The landmark of this site is a tyrosine on a target helix, with an aspartate right beside it in sequence and a phenylalanine three residues before it. Next to the helix lies a β-strand, whose backbone can pair with a strand from a partner. The target is an acyl-CoA synthetase from *Vibrio*, possibly one domain of it, and the binder is a 65-residue minibinder. Every structure and every outcome here is computed by a model; nothing was measured.

Target, acyl-CoA synthetase: MKALITILCMFFAFTATAGERMVQNNKKLYSDTFASKEEAINAGFNMYDSLASANDNQLRWKLNPTGQSVVGHSMNVESAQVRVEEVPVSRGTVEYRAIVDVDFNYRVNEDGR
Starting binder: DEEEIKIEKKKNKKIATYKFKNGRVIIEVTPEKNKITLLIPIKYSIPKDKKERKKVREIAKKLLQ

Here is the predicted structure of the unmutated complex.
């Protein structure tokens, strides 16, 4: 019983990789500026929530792996870093914005066309 | 259901591991740099449930203090 199940599972594993490779990439997403750091942190978390709730198509739009033939449903977020920076928006006025630095991976088809 | 939160303090950062039903996320905060890093282990996905995401935000804010 166990041996039959194990053998069957092993034989399906080797057919998935021909012509595909994994790519790791990074993208920075920027929020609008805000008067306070708390508002900017909240904006950063709202951007993170958008990534977390995104389906495959929405992830492709947000992360935009341009110039590549991305395999469907292969987008994965590895990490998201939310940080806040000061931005001079006019003379004598400083505001804050969030930067969401996203590390992600996906698979691409490499047929050479 | 079986939510677990473990907190670890180091010299320049605080680390929380939030385990939820279908995954976990590591929340690392470096307050001096106004930086929050969310690490998602390869076998898990970003918490998709609204309550889980809200909990991540609450933990991060607590660690910033």

On the target, the tyrosine is Y48, the aspartate D49, the phenylalanine F45, and the strand runs from N76 to V84. The binder offers a fourth strand (about residues 34 to 40), a loop after it, and a C-terminal helix. The starting binder, the first parent, has no reliably modeled pose, so none of its residues can be credited with a contact.

The first step makes K48R+A60E. K48 is in the binder's loop and A60 in its helix; neither has an assignable contact. With K48R+A60E, affinity for the target will probably decrease, and the parent stays. The new pose is no more reliable. K48R keeps the positive charge, whereas A60E puts a large charged group where a small apolar one was, which may be the costlier change, though the pair doesn't separate them.

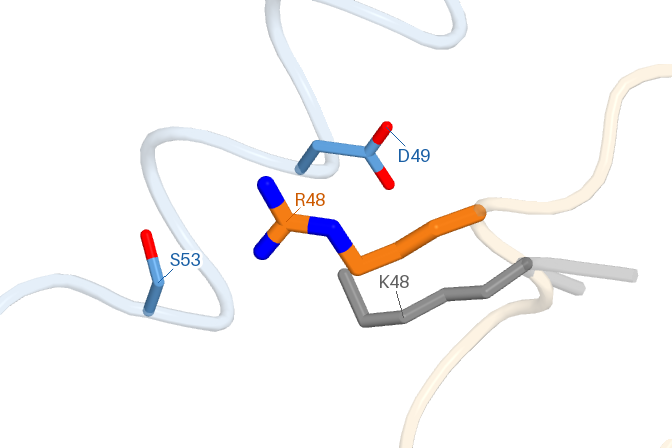
Close-up of K48R, old side chain gray, new one orange and target residues D49 and S53 blue, with the old binder laid onto the new pose. These views use one predicted model apiece and draw its polar contacts as dashes; only those that persist from model to model count as bonds in the text.

Next comes K35S+A60D. K35 is on the binder's fourth strand, A60 on the helix as before, and neither has a dependable contact in the parent. The interaction made by the K35S+A60D variant is predicted to lose strength against the parent, which is kept. No trustworthy pose emerges. Serine gives up lysine's length and charge, and aspartate again places a charge at 60; either could contribute.

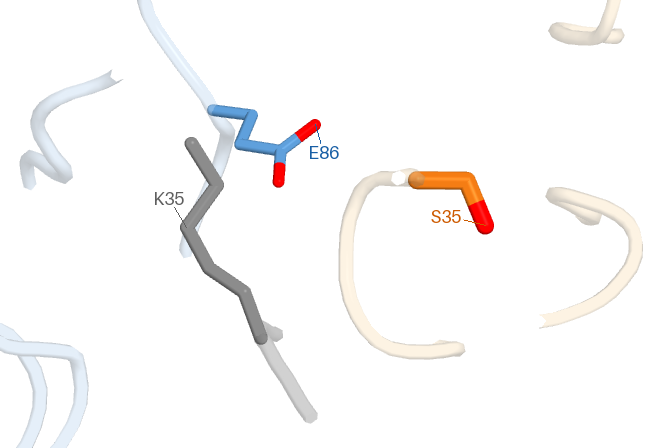
Close-up of K35S with target residue E86, the old binder laid onto the new pose.

The following step pairs V25A with T30D, both on the binder's third strand, again with no contacts to assign. The modeled complex suggests that V25A+T30D, versus the parent, does not change binding to the target, and the parent is not replaced. The pose remains unreliable. A third strand that lies away from the target would explain such indifference, but that is only an inference.

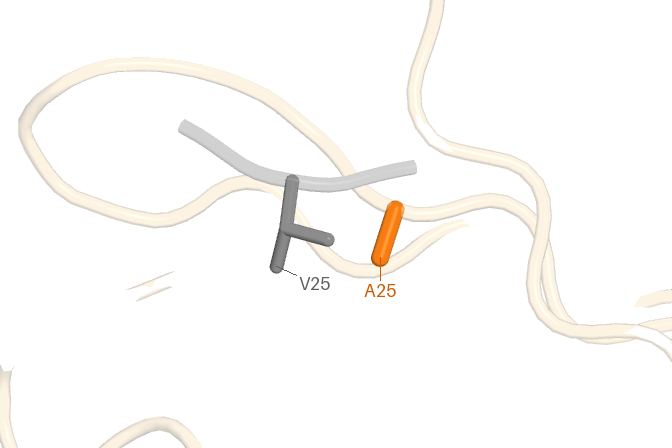
Close-up of V25A, with no target residue close enough to be drawn.

L38N+I46V takes one residue from the fourth strand and one from the loop. Both old side chains are greasy, and their partners, if any, are unknown. Carrying L38N+I46V, the binder is probably a weaker one than the parent, which stays in place. There is still no dependable pose. Asparagine is polar where leucine was apolar, and valine is smaller than isoleucine, so a loss of hydrophobic surface is a plausible reason.

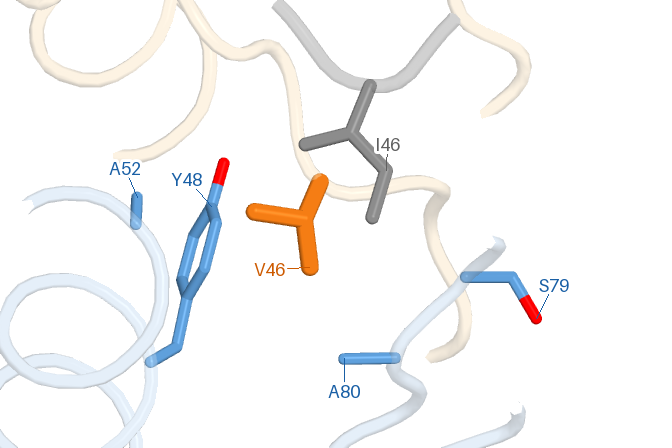
Close-up of I46V with target residues Y48, A52, S79 and A80, the old binder laid onto the new pose.

I36V+K48D follows, on the fourth strand and in the loop. Neither I36 nor K48 has a contact that can be trusted. With I36V+K48D, affinity will probably decrease, and the parent carries on unchanged. The pose is as uncertain as before. Valine trims a little apolar bulk, while K48D reverses a charge, the more drastic change on paper; the contacts cannot say which matters.

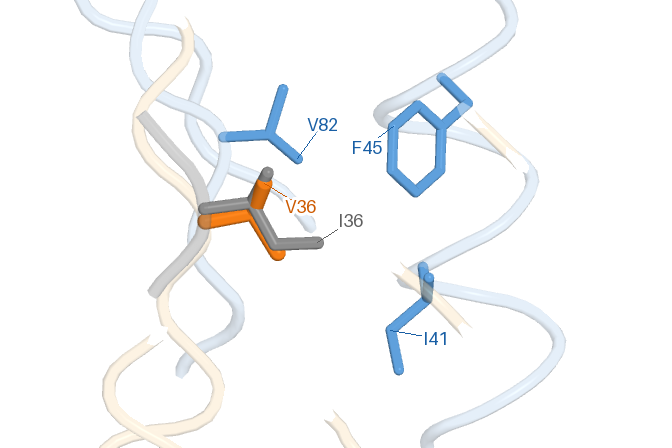
Close-up of I36V with target residues I41, F45 and V82.

The next pair is N34L+K61L: N34 begins the stretch of fourth strand considered here, and K61 is on the helix. Both are polar, with no assignable partners. The N34L+K61L variant is predicted to interact less strongly than the parent, so the mutations are dropped. No firm pose appears. Two polar side chains have become greasy, and any hydrogen bonds they could have made are gone.

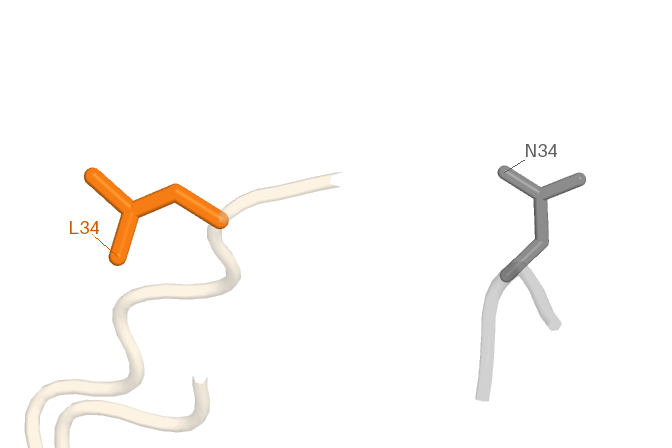
Close-up of N34L, the old binder laid onto the new pose, with no target residue close enough to be drawn.

L38R+L64M returns to L38 and adds L64, near the end of the helix. Neither leucine has a known contact in the parent. The modeled complex suggests that L38R+L64M, versus the parent, loosens binding to the target, and the parent is retained. The pose is still not dependable. L64M stays apolar, so the charge introduced at 38 is the likelier problem, an inference the pairing leaves open.

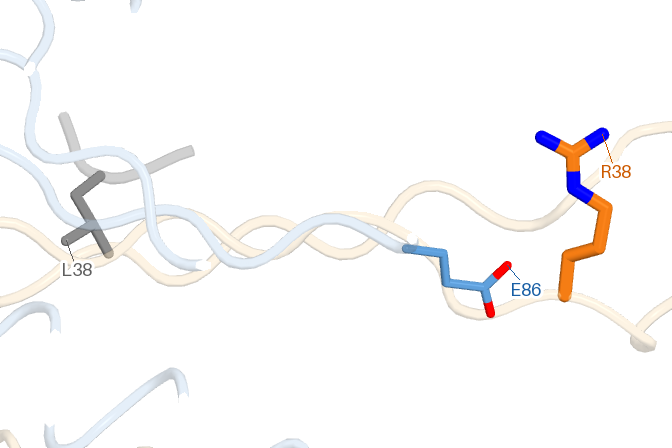
Close-up of L38R with target residue E86, the old binder laid onto the new pose.

I36W+T37S changes two neighbors on the fourth strand, one apolar and one small and polar, both without assigned contacts. Carrying I36W+T37S, the binder is probably no different from the parent, which remains the reference. The pose stays unreliable. Tryptophan keeps position 36 hydrophobic and serine keeps threonine's hydroxyl, so the chemistry changes less than the size does.

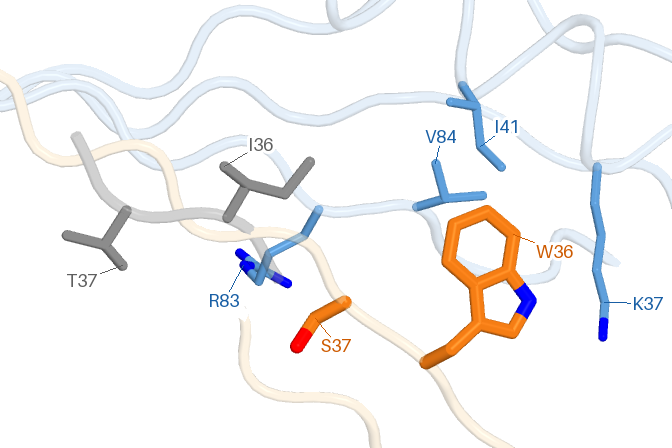
Close-up of I36W and T37S with target residues K37, I41, R83 and V84, the old binder laid onto the new pose.

K35H+R53I joins the fourth strand to the helix. Both old residues are basic, and neither has a contact to credit. With K35H+R53I, affinity will probably stay put, and the parent is not replaced. With no dependable pose before or after, the contacts do not explain why removing arginine's charge costs nothing here.

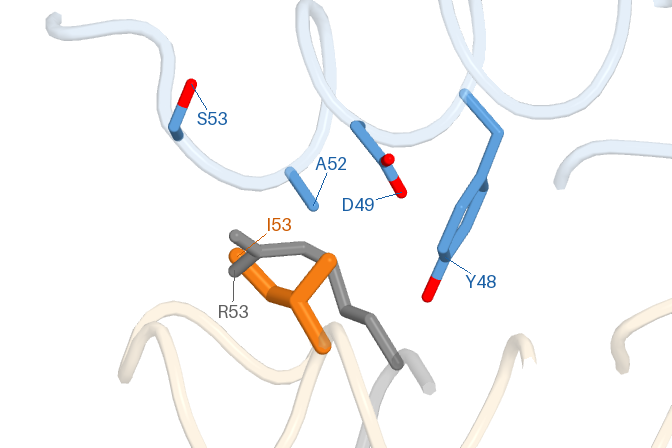
Close-up of R53I with target residues Y48, D49, A52 and S53.

R53N+A60I makes two changes on the helix, at an arginine and an alanine that both lack assignable contacts. The R53N+A60I variant is predicted to hold the target less strongly than the parent, and it is set aside. Again there is no firm pose. Isoleucine is apolar like alanine but much bulkier, so size at position 60 may matter as well as charge; the loss of the arginine could also contribute.

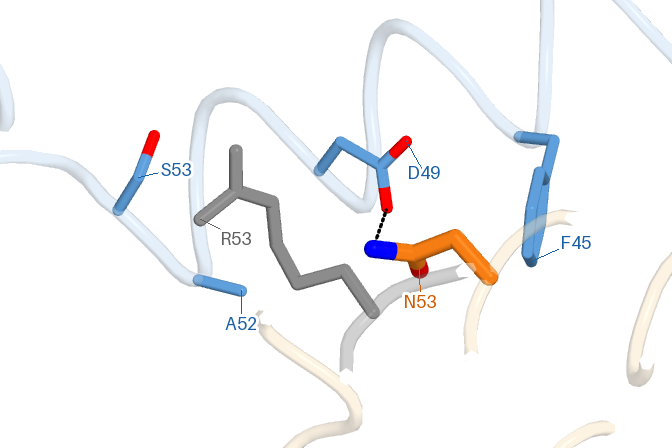
Close-up of R53N with target residues F45, D49, A52 and S53.

T37E+I40H puts an acid and a histidine on the fourth strand, replacing a threonine and an isoleucine with no assigned contacts. The modeled complex suggests that T37E+I40H, versus the parent, tightens binding to the target, and by a wide margin. This design becomes the new parent, and it comes with a reliable pose. H40 hydrogen-bonds to Y48 and packs against Y48 and S79. Its side chain also bonds to the backbone of E78, and the two backbones pair there. E37 merely grazes A80 and Q81. Histidine is both aromatic and polar, so it can do with a tyrosine what isoleucine cannot, although the two mutations were not tested apart.

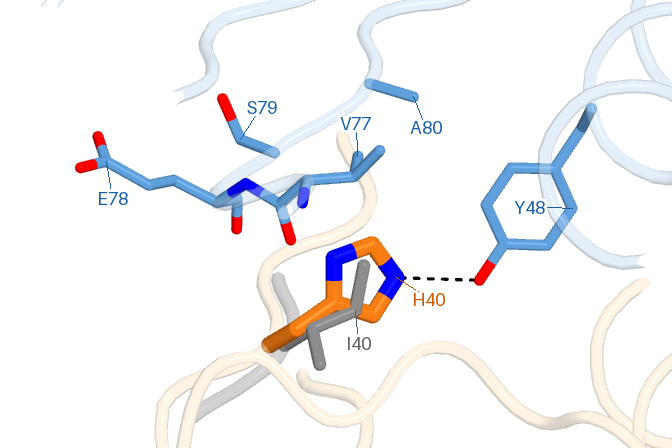
Close-up of I40H with target residues Y48, V77, E78, S79 and A80.

K35F+R57N now acts on known contacts. In the parent, K35 packs against Q81, while R57, on the helix, packs against F45, hydrogen-bonds to N46 and forms a salt bridge with D49. Carrying K35F+R57N, the binder is probably a much weaker one than the parent, which is kept. The reliable pose is lost. Asparagine has no charge with which to answer D49, a likely reason, though K35F may share the blame.

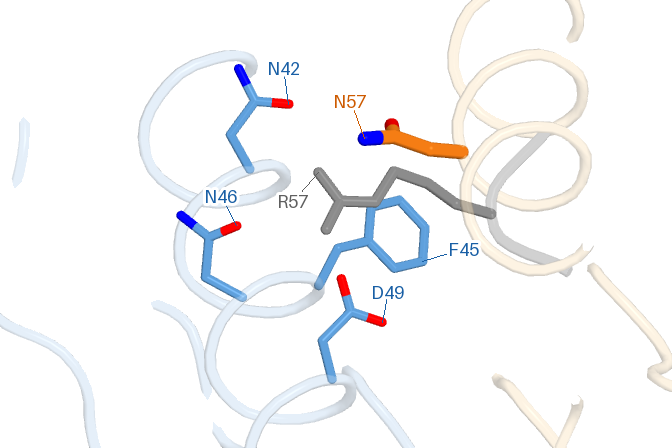
Close-up of R57N with target residues N42, F45, N46 and D49.

E37R+L38N changes adjacent strand residues. E37 has only its light touch on A80 and Q81; L38 packs against F45 and Y48, and its backbone pairs with that of A80. With E37R+L38N, affinity will probably fall steeply, and the parent stands. The binder settles into a different pose, with R37 just reaching E85 and E86 and N38 just reaching R83 and E85. Polar asparagine is a poor substitute for leucine against two aromatic rings, which probably contributes; the reversed charge at 37 may too.

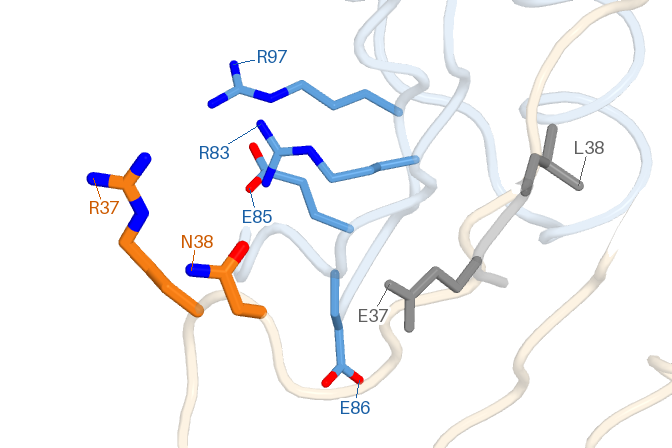
Close-up of L38N and E37R with target residues R83, E85, E86 and R97, the old binder laid onto the new pose.

K35I+I46M brings together K35, still packed against Q81, and I46, a loop residue lying against Y48, L51, A52 and V77. The K35I+I46M variant is predicted to interact more strongly than the parent, a plain gain, and it becomes the new parent. Both new side chains touch exactly the residues the old ones did. Elsewhere, E37 gains a hydrogen bond to Q81, K43 packs against N76, and the Y44 side chain bonds to the backbone of S74. In exchange, N34 loses its backbone pairing with V84, L38 its packing on F45, and Y44 its packing on E78. The contacts at 35 and 46 do not explain the gain, and neither mutation can claim it alone.

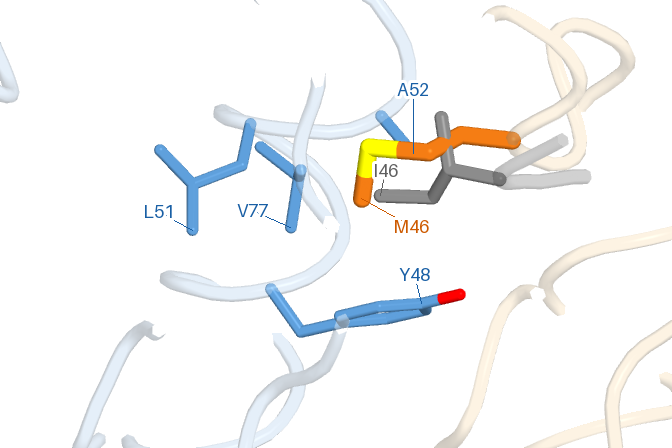
Close-up of I46M with target residues Y48, L51, A52 and V77.

N34E+Y44N touches the strand and the loop. N34 packs against V84. Y44 packs against S74, M75 and N76, bonds through its side chain to the backbone of S74, and bonds through its own backbone to N76. The modeled complex suggests that N34E+Y44N, versus the parent, loosens binding severely, so the parent is retained. E34 actually gains a salt bridge with the target's K37 and pairs with the backbone of V84, but N44 keeps no steady contact, and H40 loses its bond to the backbone of E78. The likely reason is that small asparagine cannot replace tyrosine's broad surface.

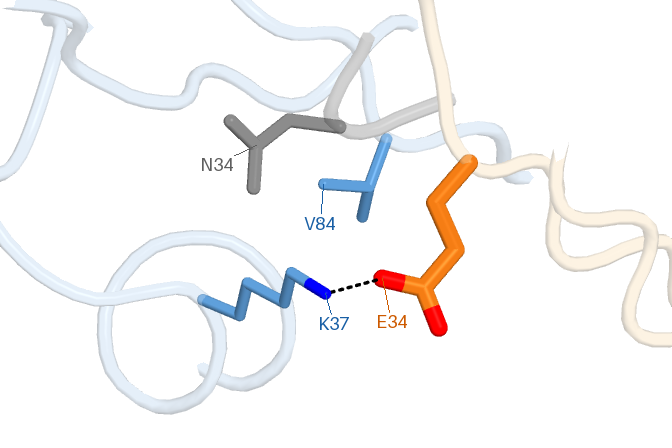
Close-up of N34E with target residues K37 and V84, the old binder laid onto the new pose.

K43E+Y44R stays in that loop, where K43 packs against N76 and Y44 makes the contacts just described. Carrying K43E+Y44R, the binder is probably no different from the parent, which is not replaced. E43 still packs against N76. R44 still packs against M75 and N76 and keeps the backbone bond to N76, but gives up S74. K48 gains a bond to the backbone of A54, while L64 loses I41. Arginine is long enough to preserve much of the tyrosine's contact, which may be why little changes.

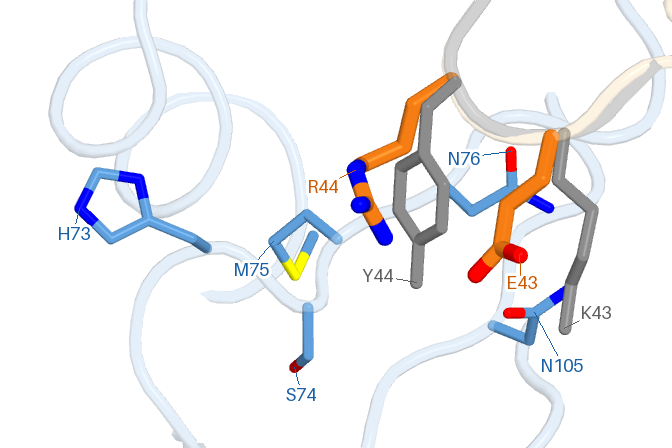
Close-up of Y44R and K43E with target residues H73, S74, M75, N76 and N105.

L39A+H40Y returns to the strand. L39 only brushes E78 and S79. H40 hydrogen-bonds to Y48, packs against Y48 and E78, bonds through its side chain to the backbone of V77 and E78, and pairs backbone to backbone with E78. With L39A+H40Y, affinity will probably drop sharply, and the parent remains. A39 brushes the same two residues. Y40 keeps Y48 and the backbone pairing but loses the side-chain bonds to the strand, a likely part of the cost. E37 also loses its bond to Q81, and Y44 its packing on S74 and M75, while N34 regains its pairing with V84.

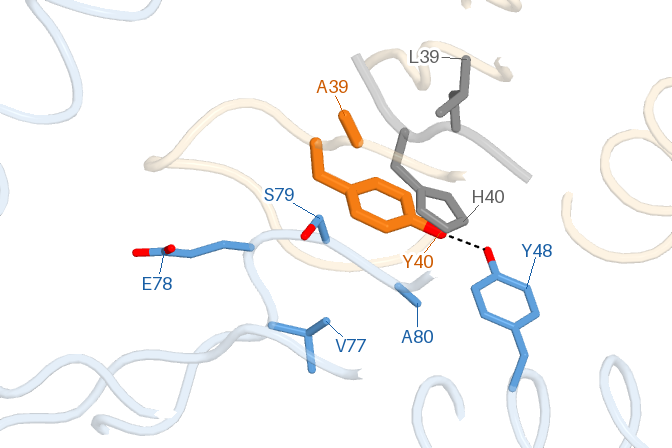
Close-up of H40Y and L39A with target residues Y48, V77, E78, S79 and A80.

A60M+K61R alters neighbors on the helix: A60 packs against F45, and K61 hydrogen-bonds to N42. The A60M+K61R variant is predicted to hold the target far less strongly than the parent, and it is not carried forward. No dependable pose survives. K61R keeps the charge, so the bulk of methionine against F45 is a reasonable suspect, but the pair leaves this unproven.

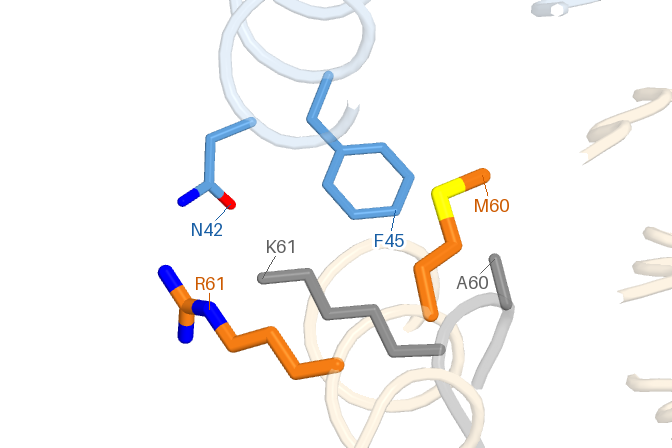
Close-up of A60M and K61R with target residues N42 and F45.

The best design overall is therefore the one carrying T37E+I40H and K35I+I46M, predicted to be far stronger than the starting binder.

Final binder: DEEEIKIEKKKNKKIATYKFKNGRVIIEVTPEKNIIELLHPIKYSMPKDKKERKKVREIAKKLLQ

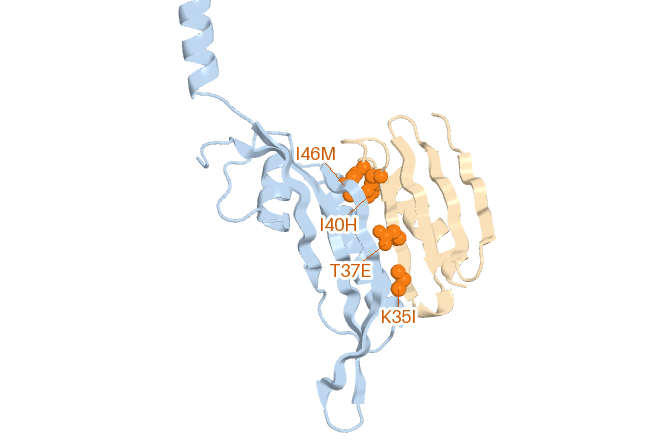
The whole final complex, target pale blue and binder pale orange, with the side chains that differ from the start shown as orange spheres.

What the predictions favor is a strand that pairs with the target's V82, A80 and E78 through binder positions 36, 38 and 40, backed by a basic helix. Position 40 carries the most distinctive contact: histidine serves Y48 and the neighboring strand backbone together, and neither isoleucine nor tyrosine fared as well, though always with a partner mutation. Position 38 should stay apolar against Y48, since asparagine, twice, and arginine all came with losses. Position 36 seems to want a hydrophobic side chain near F45, with its best size unsettled. At 37, glutamate can bond to Q81, and arginine is best avoided.

In the loop, position 46 suits a long apolar side chain in the pocket formed by Y48, L51, A52 and V77; methionine came with a gain and valine with a loss. Position 44 needs reach over S74, M75 and N76, which tyrosine or arginine provides and asparagine does not.

On the helix, R57 answers D49 and is probably worth protecting. R53 also forms a salt bridge with D49 in the final model, but its replacement by isoleucine cost nothing in the starting design, so its importance is less certain. Position 60 is best left as alanine beside F45: acidic and bulkier replacements all coincided with losses, though never alone. K61 is worth keeping for N42, with the same reservation.